# Reviewing a minibinder against a bacterial methyltransferase

The target is a bacterial methylated-DNA--protein-cysteine methyltransferase, a DNA repair protein.

Target sequence: MQIDTYNTPIGFIELSHNNNVLYRLNFVSKDNGSKSDFGNMVYKQLCEYFNGERKYFEIAYELIGTSFQKNVWNALLKISYGQTRSYKDIAIDIASPKAFRAVGMANNKNPIPIIVPCHRVIGSDGGLVGYGGGLDIKIKLLQLEGVAI

Starting binder: QDEYIYVITVDAQLPDGEVRTLYLTRRRSATSSDDDADRAAIALLRRTLENIRAELEARRRRQ

Co-folded model of the target and the binder:
Amino acid sequence: MQIDTYNTPIGFIELSHNNNVLYRLNFVSKDNGSKSDFGNMVYKQLCEYFNGERKYFEIAYELIGTSFQKNVWNALLKISYGQTRSYKDIAIDIASPKAFRAVGMANNKNPIPIIVPCHRVIGSDGGLVGYGGGLDIKIKLLQLEGVAI
Amino acid sequence: QDEYIYVITVDAQLPDGEVRTLYLTRRRSATSSDDDADRAAIALLRRTLENIRAELEARRRRQ
């Protein structure tokens, strides 16, 4: 496992990868100085996204978690740039319509935020609830994508 | 402009004992088909899995 750190408009991020597969994106407070060709390619796409030039990512990744978590994360991938879904919508999509609290927990445990768009899930009333990197980052991502909040 | 987003997945059983799934997001124009690009993306994911397999086998041979 190789770990790279990059500076972005939303702060430092840490990329965990191996064999050209992304496994984790973390929001971190320090720069470890590591860089790689793979990390640089991911970083370039992230920079294009933050500049408004990219709406989707062409990066190979793996999602590791429980079957329920992976069902939630796969449903997130269907949410288009600039669109949102409610936690209830996701629960219905994965055929567990009463599991919206568990969906929220799985959404918060997303190992690769931004690329797997957990920030695009909001409350049914449009309210913002939880985000692994903090609500400030969720708000910035939604505003970048043109979502009124 | 007229595009849709989809995810390619490739599954494989690796020597580390688990089924692995790799994901790659793709974009396609709604007005065209690009089977060559899809084949290239699948080939990339398959090559990536083969590289992982070779690395695991090489580690065993060094032990």

All structures and outcomes here are model predictions, untested by experiment.

The 63-residue binder has two strands and a helix. Its second strand lies along a target loop, where binder Tyr23 hydrogen-bonds backbone to backbone with target Tyr61. Binder Arg20 makes a salt bridge to target Glu62, Leu22 rests against target Val21 and Glu62, and Leu24 against target Glu58 and Ile59. Binder Ile5 and Arg27 meet target Tyr56, while Val7 reaches target Leu77.

Each mutant is compared with the template, meaning the best design so far. Replacements always name binder residues.

## The strands along the target loop

Under Arg20 to Tyr and Ile52 to Thr, predicted affinity moves downward. No reliable pose emerges. Arg20 offers a salt bridge to target Glu62 and a hydrogen bond to target Tyr23, while helix residue Ile52 only grazes target Asn19, so the lost charge is the likelier cause.

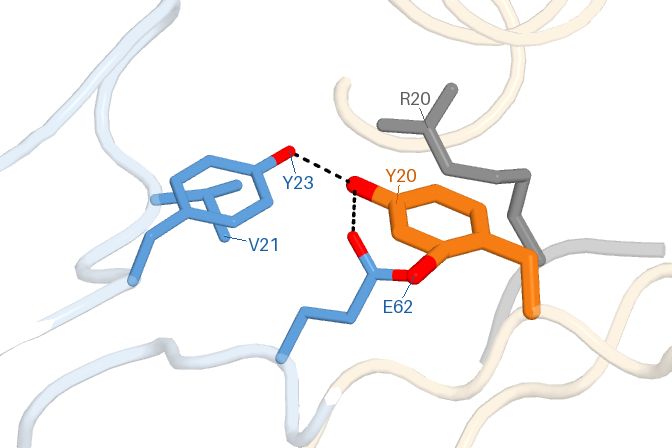
Arg20 to Tyr near target Val21, Tyr23 and Glu62, with the old side chain gray, the new one orange and target residues blue. Throughout, dashed lines are the polar contacts of just the one model drawn; the discussion ignores those that don't recur across predictions.

With Arg20 to Tyr and Thr25 to Tyr, the binder is predicted to grip worse. The pose is again uncertain. The salt bridge is once more given up, and a large ring may also crowd the spot where Thr25 brushes target Tyr56 and Tyr61.

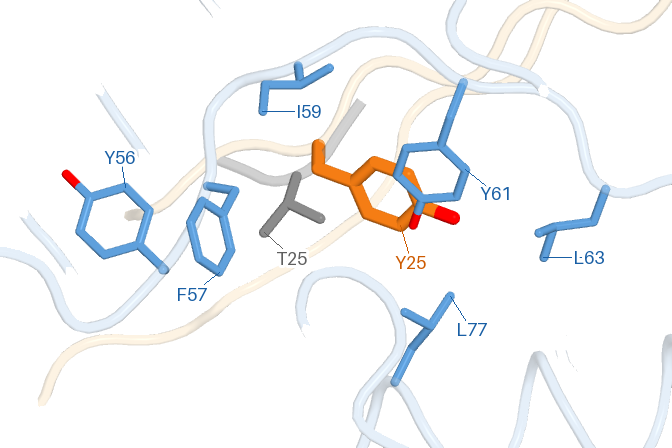
Thr25 to Tyr, laid onto the template's pose, near target Tyr56, Tyr61 and Leu77.

For Ile5 to Pro, Val7 to Pro and Thr9 to Pro, the call on predicted binding is unfavorable. The model cannot place this mutant confidently. Proline lacks a backbone NH, and three so close together may distort the first strand, which packs against target Tyr56 and Leu77.

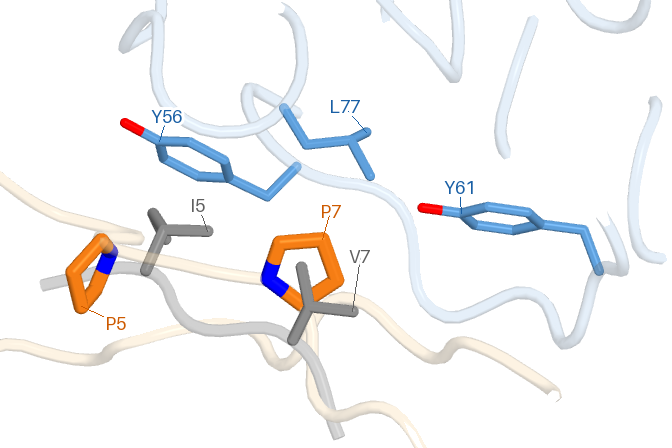
Val7 to Pro and Ile5 to Pro near target Tyr56, Tyr61 and Leu77.

Under Leu24 to Gln and Glu55 to Arg, computed affinity falls. No dependable pose is found. A polar amide may be a poor substitute for leucine against target Ile59, though the charge reversal in the binder's helix, beside target Asn19, could contribute.

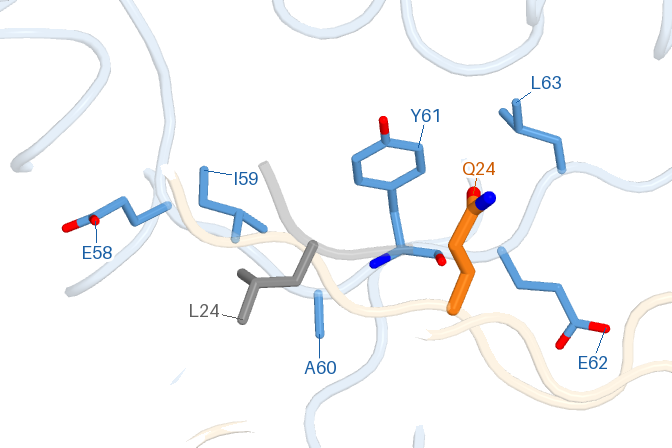
Leu24 to Gln, laid onto the template's pose, near target Glu58, Ile59 and Ala60.

With Ile5 to Pro, Arg27 to Val and Leu44 to His, the modelled grip is far better. This mutant becomes the template. Pro5 and Val27 both keep the packing on target Tyr56, and Val27 trades arginine's hydrogen bond to that residue for a backbone one with target Glu58. His44 just reaches target Asn20. Compact side chains may suit the tyrosine ring, but no single replacement can take the credit.

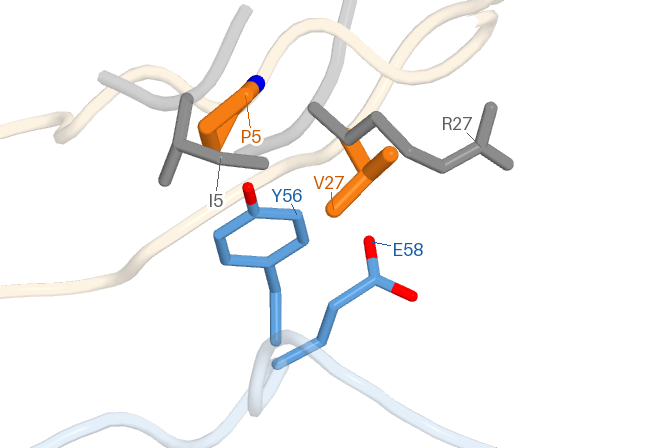
Arg27 to Val and Ile5 to Pro beside target Tyr56 and Glu58.

## The middle of the interface and the helix

For Tyr23 to Gln and Thr48 to Leu, the call on predicted binding is favorable. Both are kept. Gln23 gives up tyrosine's packing on target Leu63, Asn74 and Leu77, yet retains the backbone pairing with Tyr61 and a hydrogen bond to Asn74. From the helix, Leu48 packs against target Val21, which threonine only grazed, a plausible hydrophobic gain. Binder Arg20 also recovers its hydrogen bond to target Tyr23.

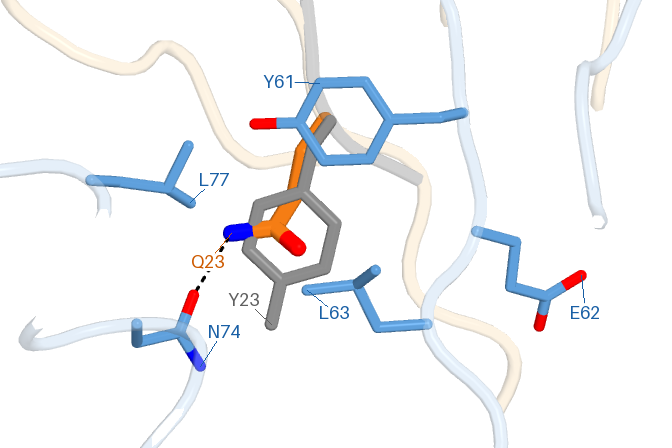
Tyr23 to Gln among target Tyr61, Leu63, Asn74 and Leu77.

Under Gln1 to Tyr and Leu48 to Phe, predicted affinity drops sharply. The pose becomes unreliable. Gln1 has no lasting target contact, so the likelier problem is a rigid ring where leucine fits against target Val21.

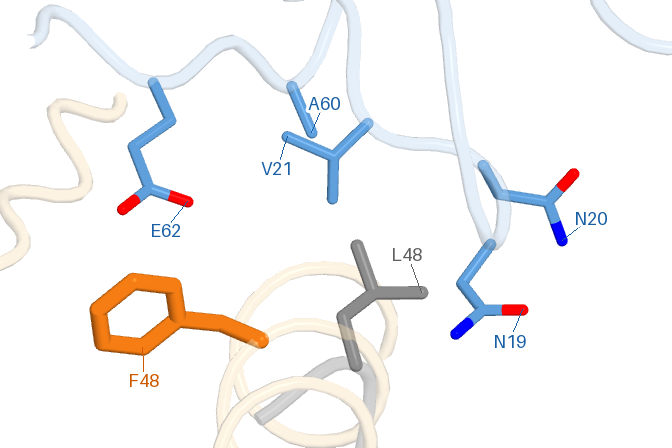
Leu48 to Phe near target Asn19, Val21 and Glu62.

With Asp11 to Ser and Leu56 to Ala, the binder is expected to grip better. Both join the template. Neither position touches the target consistently, before or after, so contacts do not explain the gain.

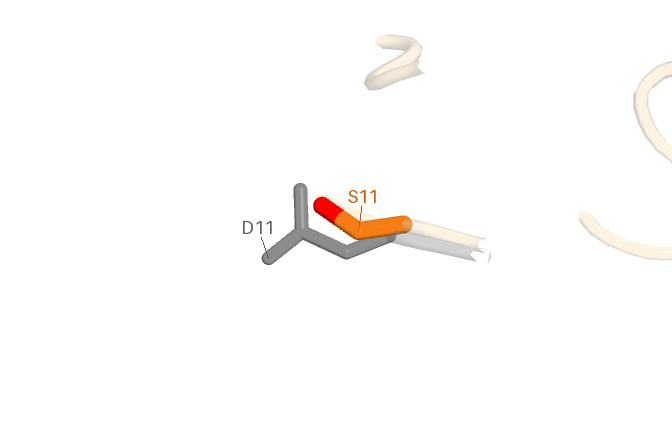
Asp11 to Ser, with no target residue close enough to draw.

For Val7 to Pro and Thr25 to Leu, the call on modelled binding is favorable. Both carry forward. Pro7 only skims target Tyr61, as valine did, but Leu25 turns glancing contacts into packing on target Tyr56 and Leu77, probably filling a hydrophobic space. Binder Glu3 gains packing on target Tyr56 and a backbone hydrogen bond to Ser80, and binder Pro5 reaches target Lys78, while binder Leu24 leaves target Glu58. Since Pro5 and Pro7 coexist here, the earlier triple mutant may have suffered from Pro9 or from its different background.

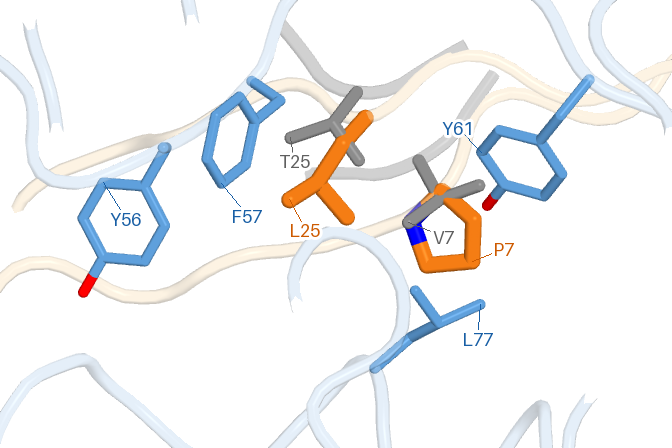
Thr25 to Leu and Val7 to Pro near target Tyr56, Tyr61 and Leu77.

## The rim and the helix face

Under Asp2 to Asn, Thr9 to Glu and Asp16 to Ser, predicted affinity barely moves. None holds a target contact in either form, which may be why their charges matter little. The template stays.

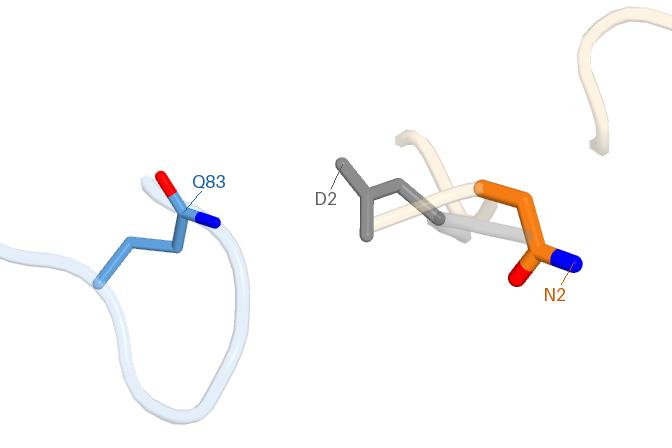
Asp2 to Asn near target Gln83.

With Ile42 to Val and Asn51 to Val, the computed grip is about the same. Val42 stays clear of the target, and Val51 adds packing on target Asn19, a polar residue that may offer little hydrophobic reward. Neither is kept.

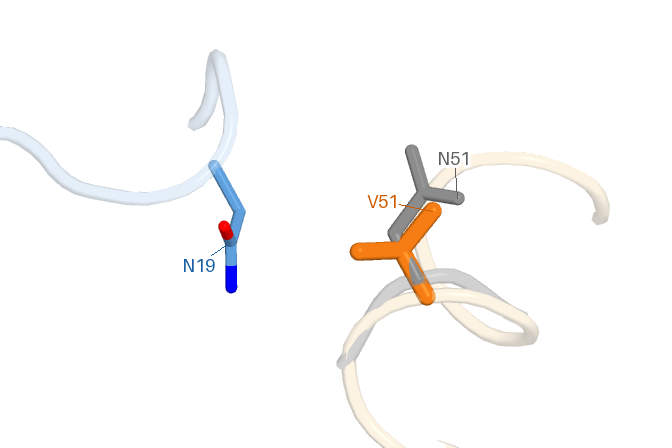
Asn51 to Val beside target Asn19.

For Leu48 to His and Ile52 to Leu, the call on predicted binding is unfavorable. His48 still meets target Val21, adds packing on Asn18 and Asn19, and hydrogen-bonds to target Asn19 and Tyr23. Leu52 remains peripheral. However, the pose shifts: binder Arg26 gains a salt bridge to target Glu58, but Glu3 loses target Tyr56 and Ser80, and Pro5 loses target Lys78. The new contacts apparently do not repay those lost.

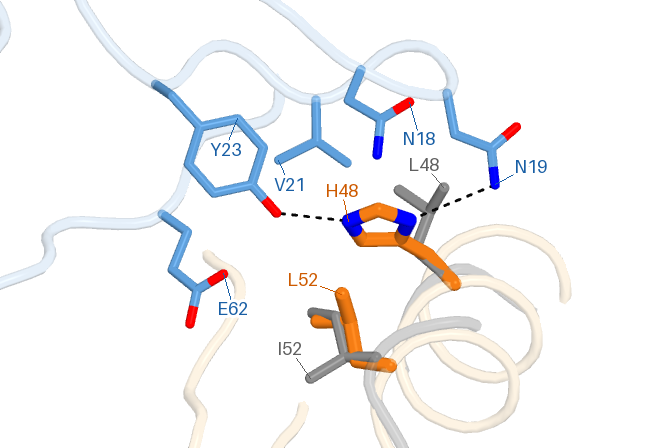
Leu48 to His and Ile52 to Leu near target Asn19, Val21 and Tyr23, with the old binder laid onto the new pose.

## Around target Tyr56 and Ile59

Under Glu3 to Ala, Leu24 to Asp and Glu55 to Lys, modelled affinity falls steeply. No trustworthy pose remains. In the template, Glu3 packs on target Tyr56, Leu24 on target Ile59, and Glu55 hydrogen-bonds to target Asn19. Aspartate beside hydrophobic Ile59 and acidic Glu58 looks especially costly, though its effect is not isolated.

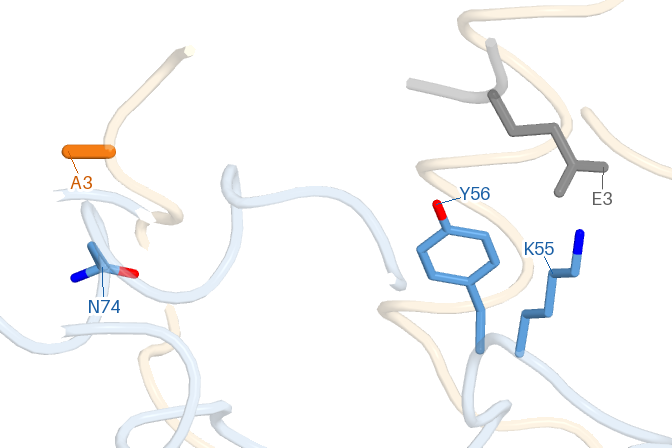
Glu3 to Ala, laid onto the template's pose, near target Lys55, Tyr56 and Asn74.

With Thr9 to Gln and Leu25 to Thr, the predicted grip is far worse. The pose moves, and Gln9 pairs its backbone with target Tyr61. Thr25 loses leucine's packing on target Tyr56 and Leu77, binder Glu3 lets go of target Tyr56 and Ser80, and binder Thr21 loses its backbone hydrogen bond to target Glu62. Leu25 may be holding the strand in position.

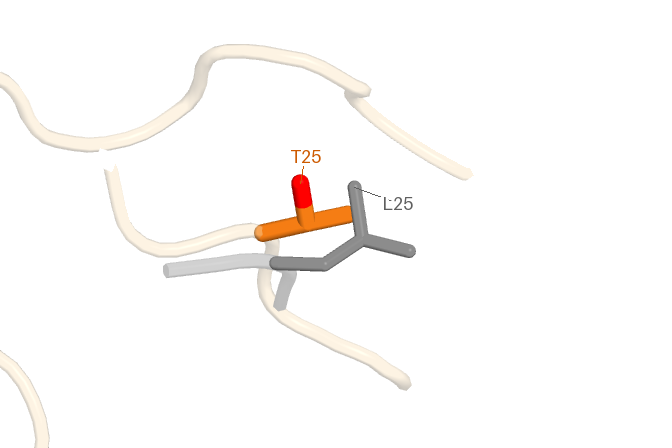
Leu25 to Thr, with the old binder laid onto the new pose and no target residue close enough to draw.

For Val19 to Ile and Leu24 to Val, the call on computed binding is neutral. Ile19 stays off the target. Val24 keeps target Ile59 and adds Glu58, which also forms a salt bridge with binder Arg26. The template is unchanged.

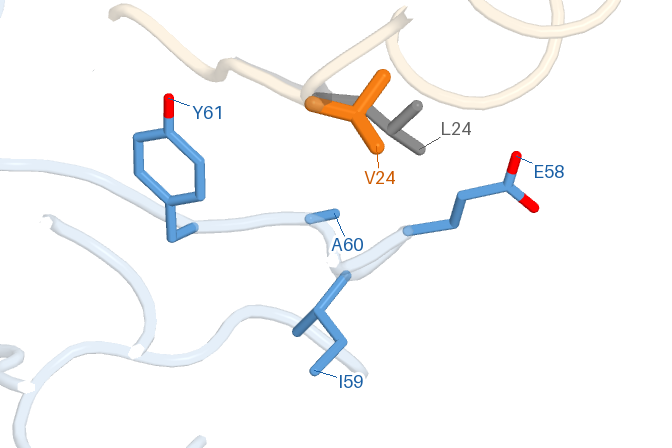
Leu24 to Val beside target Glu58 and Ile59.

Under Leu24 to Val and Ala37 to Gly, predicted affinity holds level. Val24 again packs on target Glu58 and Ile59, and helix position 37 has no stable contact. A smaller aliphatic residue seems sufficient at 24, but neither replacement is adopted.

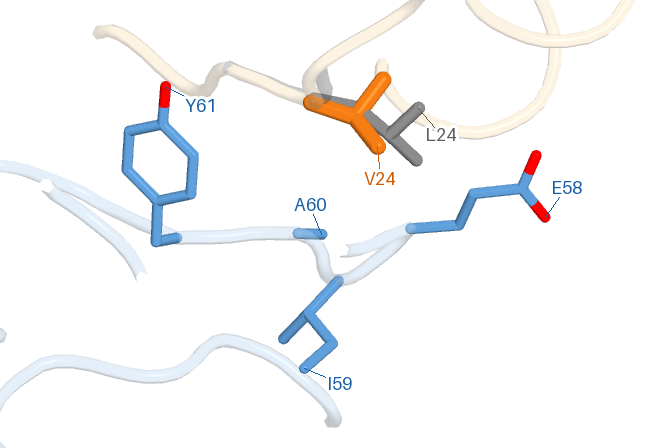
Leu24 to Val near target Glu58, Ile59, Ala60 and Tyr61.

With Thr9 to Glu and Leu25 to Thr, the binder is predicted to grip worse. Thr25 hydrogen-bonds to target Tyr61 but gives up Tyr56 and Leu77. Binder Glu3 loses target Tyr56, and Thr21 its bond to target Glu62. Glu9 makes no lasting contact and appeared earlier in a neutral mutant, which points to the loss of Leu25.

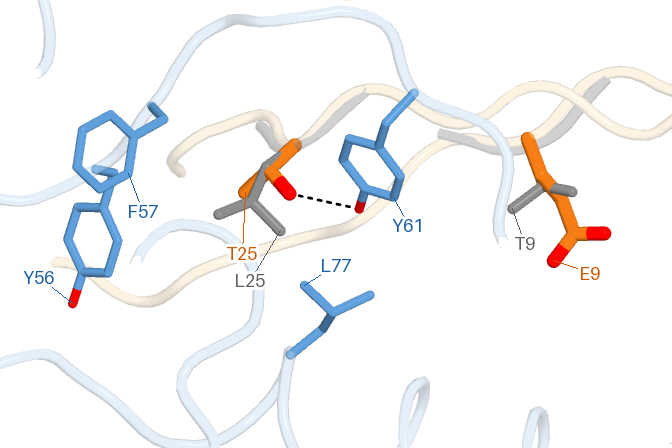
Leu25 to Thr and Thr9 to Glu, with target Tyr56, Tyr61 and Leu77.

## What the target asks of a binder

The best design carries Pro5, Pro7, Ser11, Gln23, Leu25, Val27, His44, Leu48 and Ala56. It is predicted to bind far better than the start, with a confidently modelled interface.

Best design: QDEYPYPITVSAQLPDGEVRTLQLLRVRSATSSDDDADRAAIAHLRRLLENIRAEAEARRRRQ

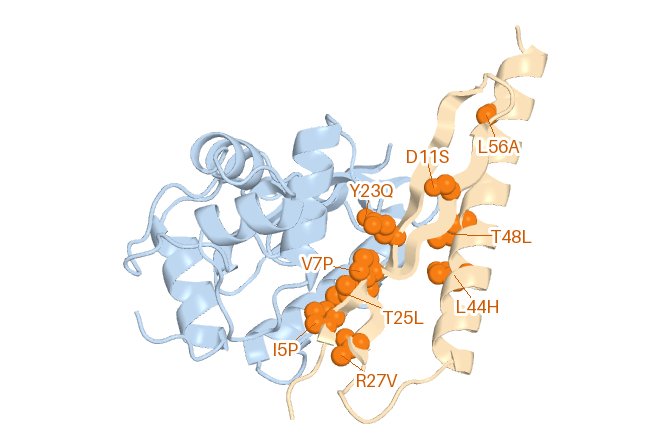
The whole complex, with the target pale blue, the binder pale orange and side chains that differ from the start as orange spheres.

The predictions favor a strand held along the target loop by backbone hydrogen bonds, from binder Gln23 to target Tyr61 and binder Thr21 to target Glu62. They favor leucine at binder position 25, spanning target Tyr56 and Leu77, with Glu3, Pro5 and Val27 also gathered around that tyrosine. Binder position 24 suits leucine or valine against target Ile59, and positions 22 and 48 carry leucines against target Val21. The preferred polar partners are binder Arg20 for target Glu62, Gln23 for target Asn74 and Glu55 for target Asn19.

Judging from mutants that each combine replacements, the predictions disfavor tyrosine at binder position 20, polar or acidic residues at 24, threonine or tyrosine at 25, rings at 48, and prolines at 5, 7 and 9 together. Extra contacts are not expected to help if they pull the binder away from target Tyr56 and Ser80.